# An antibody Fv against a DUF2835 domain protein

The surface covered by this binder was a patch of beta strands and adjoining loops, where arginines lay near aromatic and aliphatic side chains. It belonged to a DUF2835 domain-containing protein from Simiduia, and the sequence used may be just one domain of it.

Target: MASVVVDLQIGPEALKTLYRGGAPVVVARALDGRRIRFPASHLRPYISAHGVAGRFCLEFDHNFRLTRFYPVDPQSHP

Starting antibody Fv: VH: EVQLQQSGAEVVRSGASVKLSCTASGFSITNFIMHWVKQRPEKGLEWIGWIDDGGNTNYVPKFQGKATMTADTSSNTAYLQLSSLTSEDTAVYYCNADPLYINRGFLYWGQGTLVTVSA VL: DIVMTQSQKFMSTSVGDRVSITCKASQNVGNDVAWYQQKPGQSPKLMIYSASRRYTGVPDRFTGSGSGTDFTLTISNMQSEDLADYFCQQDFKETATFGAGTKLELK

Co-folded model of the target and the binder:
């Protein structure tokens, strides 16, 4: 099991562009420098009028499957 | 134990086609991008392309039309078909697995399949 | 296409030496560089990813460094089992390109 933390700042127009794709995928750089990508569907609970902003934790199982995606305290630093 | 097991060596005639297989054990290819890499002794490693778990593909231009990648998640197997073979296609071909959601490089490598193209 | 250049094709070394293998990208690839070790008759093995992260089980004497266009794999206290070909690789824009390799040889 592994986890990474990302800071996301996706404006409303960028979100619209992202969701125009058939199977939209978010590509982001984790705080530890690793490139990650995940299905944009995980963002839906966190979309607001200002887009998506915040610090999120992604957890993966032993087969590198994304098992959890959730917000964390913005002052939390791994 | 994590493993990518590739099909055995092939000796095939010029102009024919060959289909190579790469079967994963110890993990599911569903969460990986599968890549294929060609190696000839003095030419180094040449990336052919990738196939993701939705069947989308991306090929280096020189391999478009030459190579066709497919995957069967129910058998946990990726395939590389090479068509219209010439002596330039004689090489070892590797499959490898690259985790879809976290960049870990080409994490798992198969043992390689030697393809020899005879005139 | 992004070209990865390893300017040294061969490097002569001795057990105990500190060896630095360089790799230059033709454009900025951030830290999306990996290093692979290949011994005769074997498939490549991942050593370093994301420019500086050691893969599990890789000895501490292997260190990756650099970002952007200039990357280095350093082997401190070189051991006989480290004699191999070393390839850098970028995976920046959904493509992958390998350097031509650097072979470590005994003096």
């Amino acid at each position: 099991m592994a986890s990474v933390v990302v800071d996301l700042q996706i404006g409303p127009e960028a979100l619209k562009t992202l969701y125009r794709g058939g199977a939209p995928v978010v590509v982001a750089r984790a705080l530890d420098g690793r490139r990650i990508r995940f299905p944009a569907s995980h963002l839906r609970p966190y979309i607001s009028a200002h887009g998506v902003a915040g610090r999120f934790c992604l957890e993966f199982d032993h087969n590198f499957r994304l098992t959890r995606f959730y917000p964390v305290d913005p002052q939390s630093h791994p | 134990e994590v493993q990518l097991q590739q099909s055995g060596a092939e000796v095939v005639r010029s102009g024919a086609s060959v289909k190579l297989s790469c079967t994963a054990s110890g993990f599911s290819i569903t969460n990986f991008i599968m890549h294929w890499v060609k190696q000839r002794p003095e030419k180094g490693l040449e990336w052919i392309g990738w196939i993701d778990d939705g069947g989308n593909t991306n090929y280096v231009p020189k391999f478009q039309g030459k190579a066709t990648m497919t995957a069967d998640t129910s058998s946990n197997t990726a395939y590389l078909q090479l068509s219209s073979l010439t002596s330039e296609d004689t090489a070892v071909y590797y499959c490898n697995a690259d985790p879809l959601y976290i960049n870990r490089g080409f994490l798992y490598w198969g043992q390689g399949t030697l393809v020899t193209v005879s005139a | 296409d992004i070209v990865m250049t390893q300017s040294q094709k061969f490097m002569s070394t001795s057990v105990g030496d500190r060896v630095s293998i360089t790799c230059k990208a033709s454009q900025n690839v951030g830290n999306d560089v990996a290093w692979y070790q290949q011994k005769p008759g074997q498939s490549p093995k991942l050593m370093i990813y994301s420019a500086s992260r050691r893969y599990t089980g890789v000895p501490d004497r292997f260190t990756g460094s650099g970002s952007g266009t200039d990357f280095t794999l350093t082997i401190s206290n070189m051991q006989s089992e480290d004699l191999a070909d070393y390839f850098c690789q970028q995976d920046f824009k959904e493509t992958a390109t390998f350097g031509a390799g650097t072979k470590l040889e005994l003096k």

No experiment was involved: every structure and every effect on binding described here was computed. HC and LC denote the antibody's heavy and light chains, each numbered sequentially. Each mutant was built on, and compared with, the best design so far. The starting design could not be placed reliably on the target, so its residues had no established contacts.

## HC position 102 in CDR-H3

The first mutant, HC I102F, replaced a branched aliphatic side chain with an aromatic ring. It scored below the starting design. Its placement was also uncertain, leaving no contact to explain the drop.

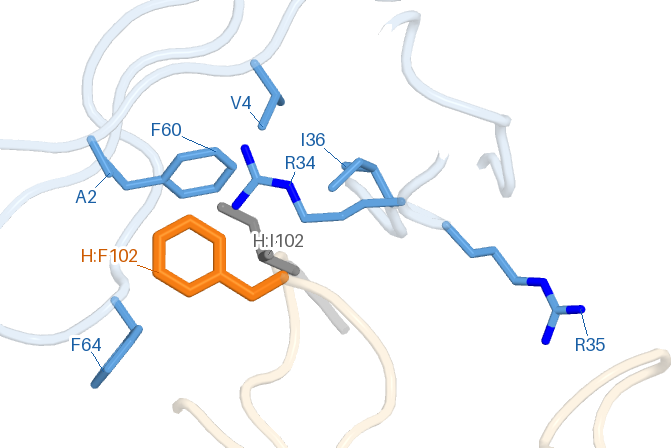
HC I102F with target V4, R34, I36 and F60, showing the old side chain in gray, the new one in orange and target residues in blue. In every panel, a dashed line is a polar contact in that particular model; some don't hold up in repeat predictions, and the text doesn't count them.

HC I102A cut the same isoleucine down to a methyl group. This was a poorer predicted binder, again without a dependable pose. Alanine may have offered too little nonpolar surface.

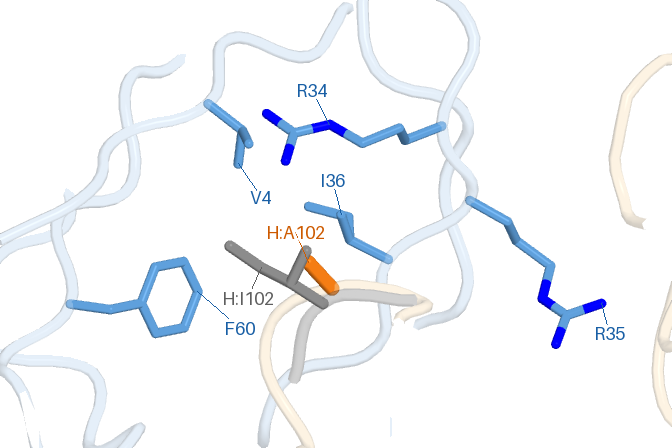
HC I102A with target V4, R34, I36 and F60.

HC I102K put a long, positively charged side chain there. The mutant scored below the start, and its position stayed unresolved. With larger, smaller and charged replacements all losing, both the shape and the hydrophobicity of isoleucine probably mattered.

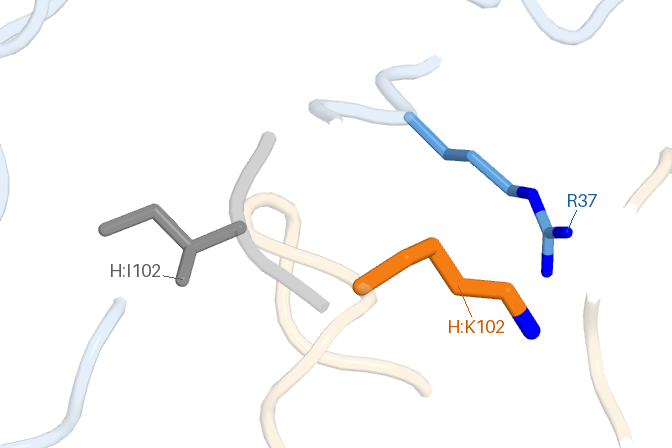
HC I102K with target R37, the old binder laid onto the new pose.

## CDR-L1, CDR-L2 and their HC neighbours

LC D32Y exchanged an aspartate in CDR-L1 for tyrosine. The result was a poorer predicted binder with no trustworthy contacts. Giving up a carboxylate could be costly against an arginine-rich surface.

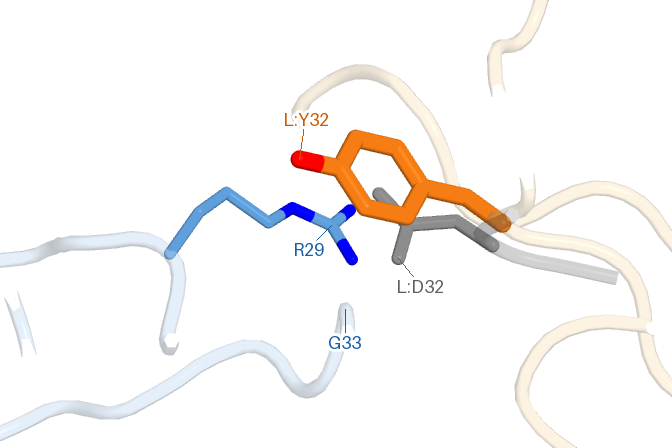
LC D32Y with target R29 and G33, the old binder laid onto the new pose.

In CDR-L2, LC S50R turned a small polar residue into a large cation. It scored below the start and found no convincing pose. Crowding or repulsion from the target's arginines was a plausible cause.

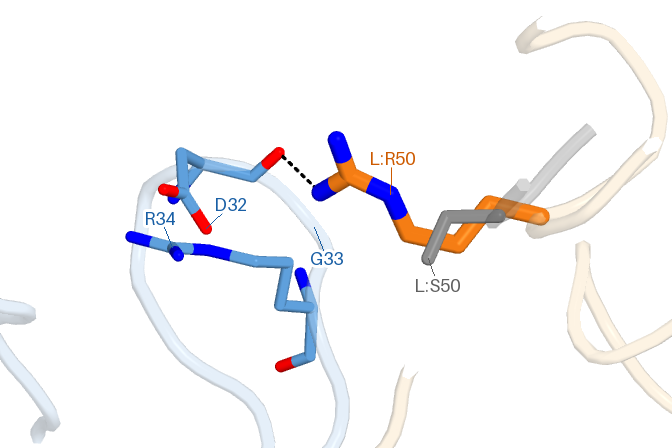
LC S50R with target D32, G33 and R34.

HC P99I/LC S50K combined a different cation at that position with removal of a CDR-H3 proline. This mutant too scored below the start, its placement unsettled. The added charge may have hurt, but so may the loss of proline's backbone restraint.

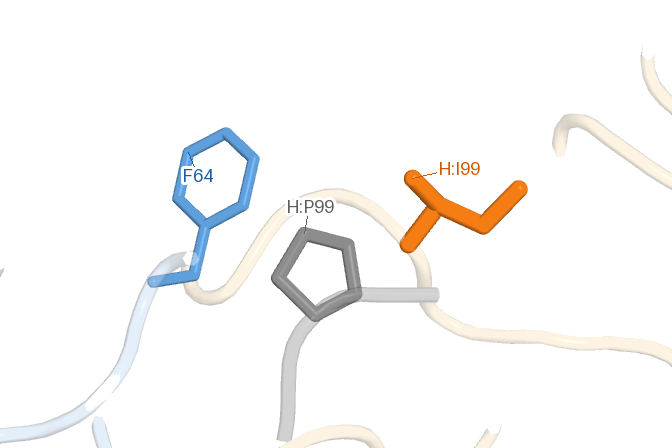
HC P99I with target F64.

## CDR-H1

HC S28D introduced a negative charge in place of serine. It scored about level with the start and was not kept. No reliable pose emerged to show what the aspartate faced.

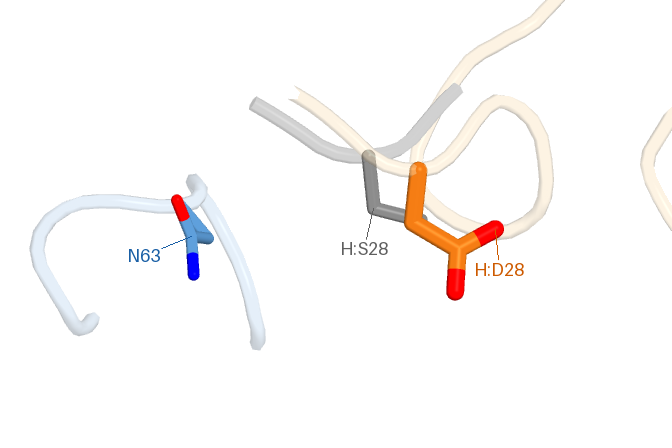
HC S28D with target N63.

HC N31Q/F32V lengthened an amide side chain and shrank the aromatic residue beside it. Together they made a poorer predicted binder. With no firm contacts, neither substitution could be singled out.

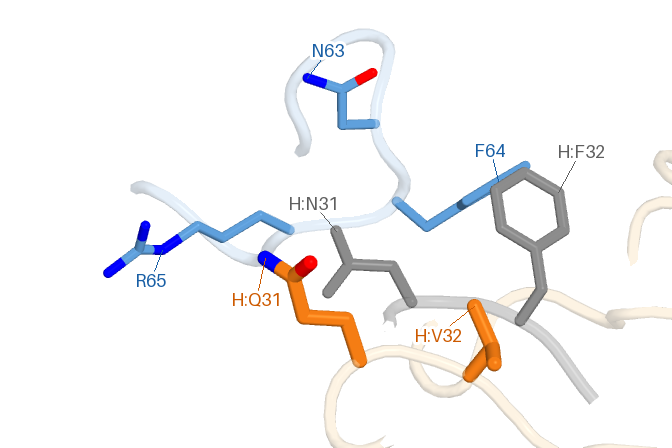
HC N31Q/F32V with target N63, F64 and R65.

## CDR-H3 and the LC loops beside it

HC Y101S/LC R53P removed a ring from CDR-H3 and put proline in place of a CDR-L2 arginine. The pair scored below the start and remained poorly placed. Either loss of a large side chain could have been responsible.

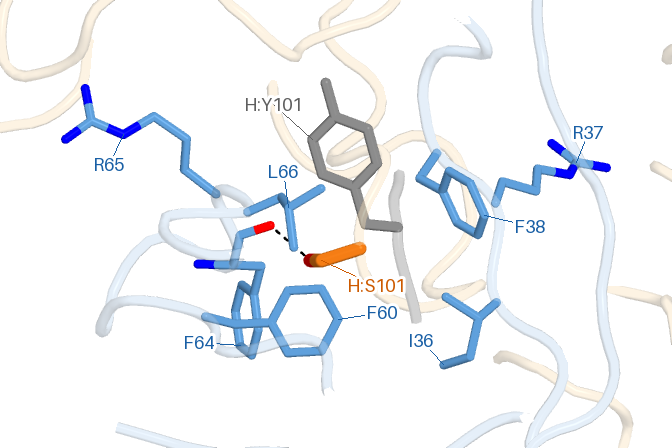
HC Y101S with target F38, F60, R65 and L66.

HC L107G/LC D32E stripped a leucine from CDR-H3 and extended the CDR-L1 acid by one carbon. It was a poorer predicted binder, with no interpretable interface. Retaining the charge did not protect this mutant, though glycine's flexibility might have been the problem.

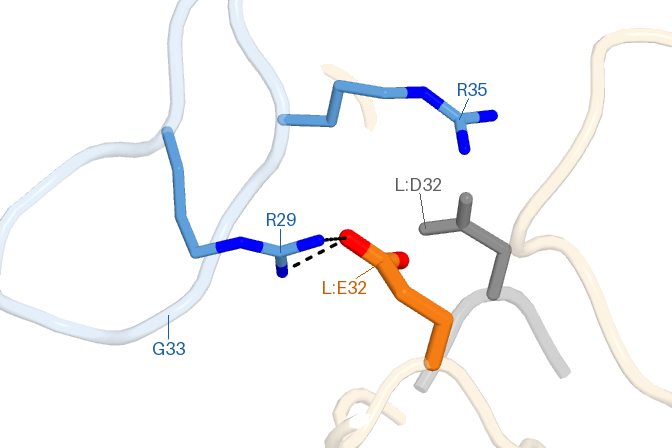
LC D32E with target R29, G33 and R35.

LC D91N converted a CDR-L3 acid to its neutral amide. The mutant scored much the same as the start and was set aside. Its pose was uncertain, but the tie suggested that this charge contributed little.

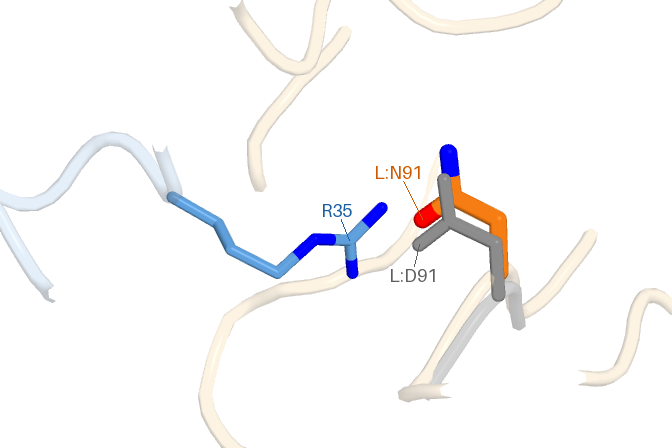
LC D91N with target R35.

HC S28T/LC D32W paired a conservative CDR-H1 substitution with a bulky indole in CDR-L1. It scored below the start, with placement still in doubt. Every replacement of LC D32 had now appeared in a losing mutant, consistent with a preference for the short acid, although only tyrosine was tested alone.

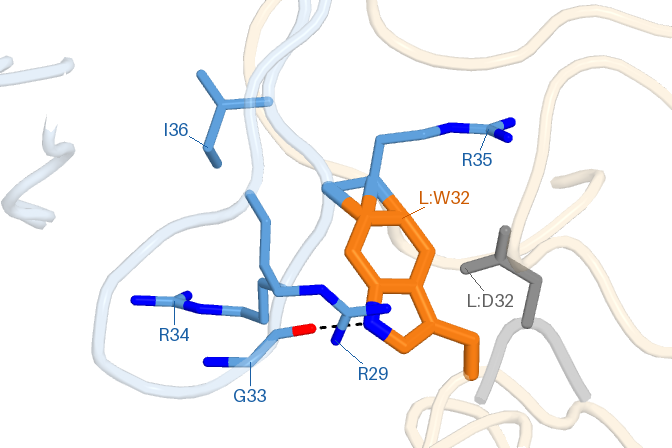
LC D32W with target R29, R34 and R35.

HC N103S shortened a polar residue in CDR-H3. As a predicted binder it was roughly equal to the start, and it was not carried forward. Its contacts could be read, however: the serine rested against target R35 and hydrogen-bonded to it, including a bond between the two backbones. Such backbone pairing is open to either residue, which may explain the tolerance.

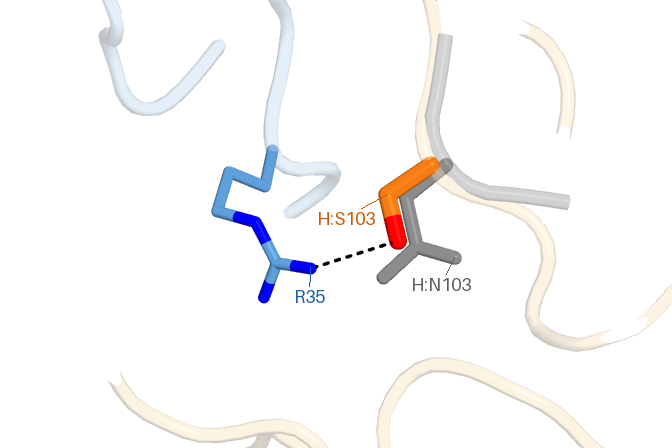
HC N103S with target R35.

HC Y101D/LC D91E replaced the CDR-H3 tyrosine with an acid and lengthened the acid in CDR-L3. This combination scored below the start and gave no secure pose. Extra negative charge was evidently not enough, even against so many arginines.

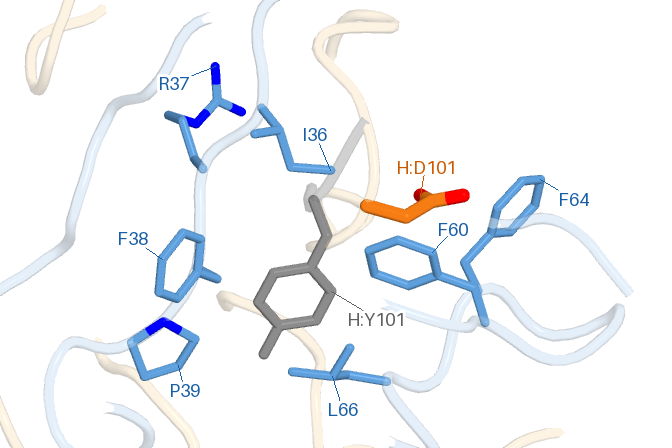
HC Y101D with target R37, F38, F60 and L66.

HC Y101F/I102F placed two phenylalanines side by side. The mutant was a poorer predicted binder whose contacts stayed undefined. Because HC I102F had already lost alone, this said little about the tyrosine's hydroxyl.

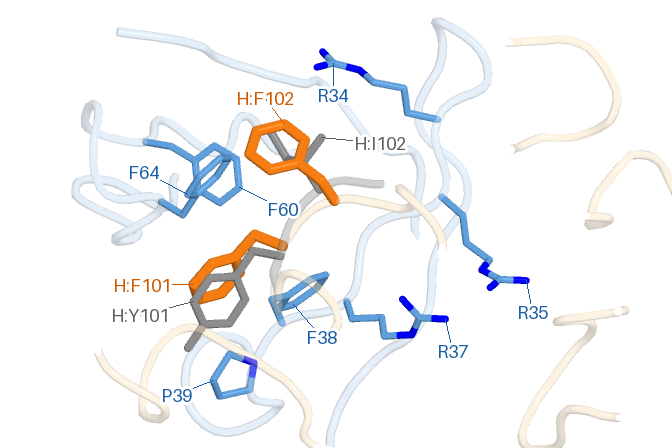
HC Y101F/I102F with target R34, F38, F60 and F64.

## The HC and LC loops across the interface

HC R104Y/LC G30Q exchanged a CDR-H3 arginine for tyrosine and gave a CDR-L1 glycine an amide side chain. Neither old residue had known partners. The mutant scored above the start and became the best design so far. HC Y104 lay against target F64 and hydrogen-bonded to target R34, while LC Q30 hydrogen-bonded to target R29. Both neutral side chains can accept hydrogen bonds from arginine, and removing a cation may have eased repulsion. The credit could not be divided between them.

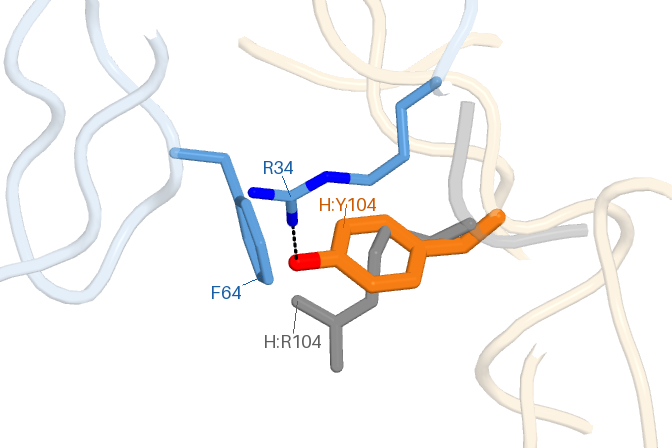
HC R104Y with target R34 and F64.

HC S28D/LC Y55R was built on that design, in which HC S28 made a backbone hydrogen bond to target N63 and LC Y55 had no persistent partner. It was a better predicted binder, and both substitutions were kept. Neither new residue touched the target consistently, although LC Q30 now also packed against target R29. The contacts did not clearly explain the gain. HC S28D had been neutral alone, but in a different background, so LC Y55R could not simply be credited.

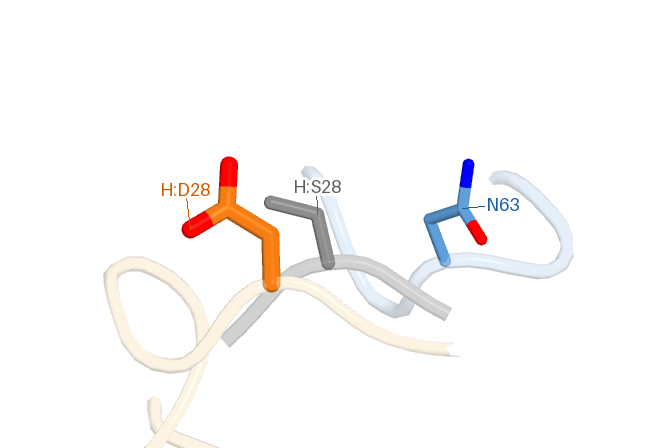
HC S28D with target N63.

HC L100P put proline in place of a CDR-H3 leucine that only grazed target R37. It scored above the best design so far and replaced it. The proline merely brushed target F64, and HC N31 lost both its hydrogen bond to the backbone of target N63 and its packing against target R65. Since the contacts offered no explanation, one possibility was that proline, following HC P99, stiffened the loop in a suitable shape.

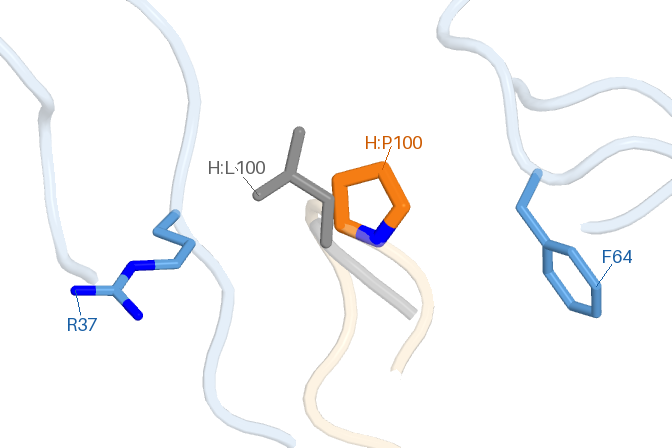
HC L100P with target R37 and F64.

## The whole interface

The best design overall carried HC S28D/L100P/R104Y and LC G30Q/Y55R. It was a far better predicted binder than the start, and its interface was modelled with confidence.

Final design: VH: EVQLQQSGAEVVRSGASVKLSCTASGFDITNFIMHWVKQRPEKGLEWIGWIDDGGNTNYVPKFQGKATMTADTSSNTAYLQLSSLTSEDTAVYYCNADPPYINYGFLYWGQGTLVTVSA VL: DIVMTQSQKFMSTSVGDRVSITCKASQNVQNDVAWYQQKPGQSPKLMIYSASRRRTGVPDRFTGSGSGTDFTLTISNMQSEDLADYFCQQDFKETATFGAGTKLELK

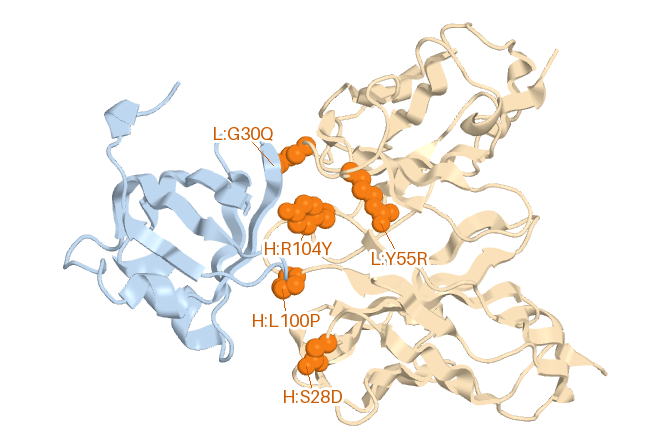
The final complex, with the target in pale blue, the binder in pale orange and side chains differing from the start as orange spheres.

The predictions favored a CDR-H3 that combined backbone pairing with hydrophobic packing. HC Y101 and HC N103 formed backbone hydrogen bonds with target R37 and R35, respectively. HC Y101 also packed against target F38, F60, R65 and L66, suggesting a need for a large ring, while HC I102 fitted against target V4, R34 and F60. Target F64 gathered HC F32, P99, Y104 and L107 around it, though HC Y104 no longer showed its hydrogen bond to target R34.

The LC supplied the polar complement. LC D32 formed salt bridges with target R29 and R35, and LC Q30, framework LC Y49 and LC D91 hydrogen-bonded to target R29, R34 and R35, respectively. The last was a backbone bond, fitting the tolerance for asparagine there. LC R53 paired with target D32, despite lying near the like charge of target R34.

For this target, the predictions favor isoleucine at HC 102, an aromatic residue at HC 101, nonpolar surface around target F64, proline at HC 100, aspartate at LC 32 and hydrogen-bond acceptors facing the arginines. They argue against resizing or charging HC 102, adding a cation at LC 50 and putting a ring at LC 32. Shrinking the hydrophobic residues at HC 32, 101 or 107 also looks unfavorable, although that evidence came only from double mutants.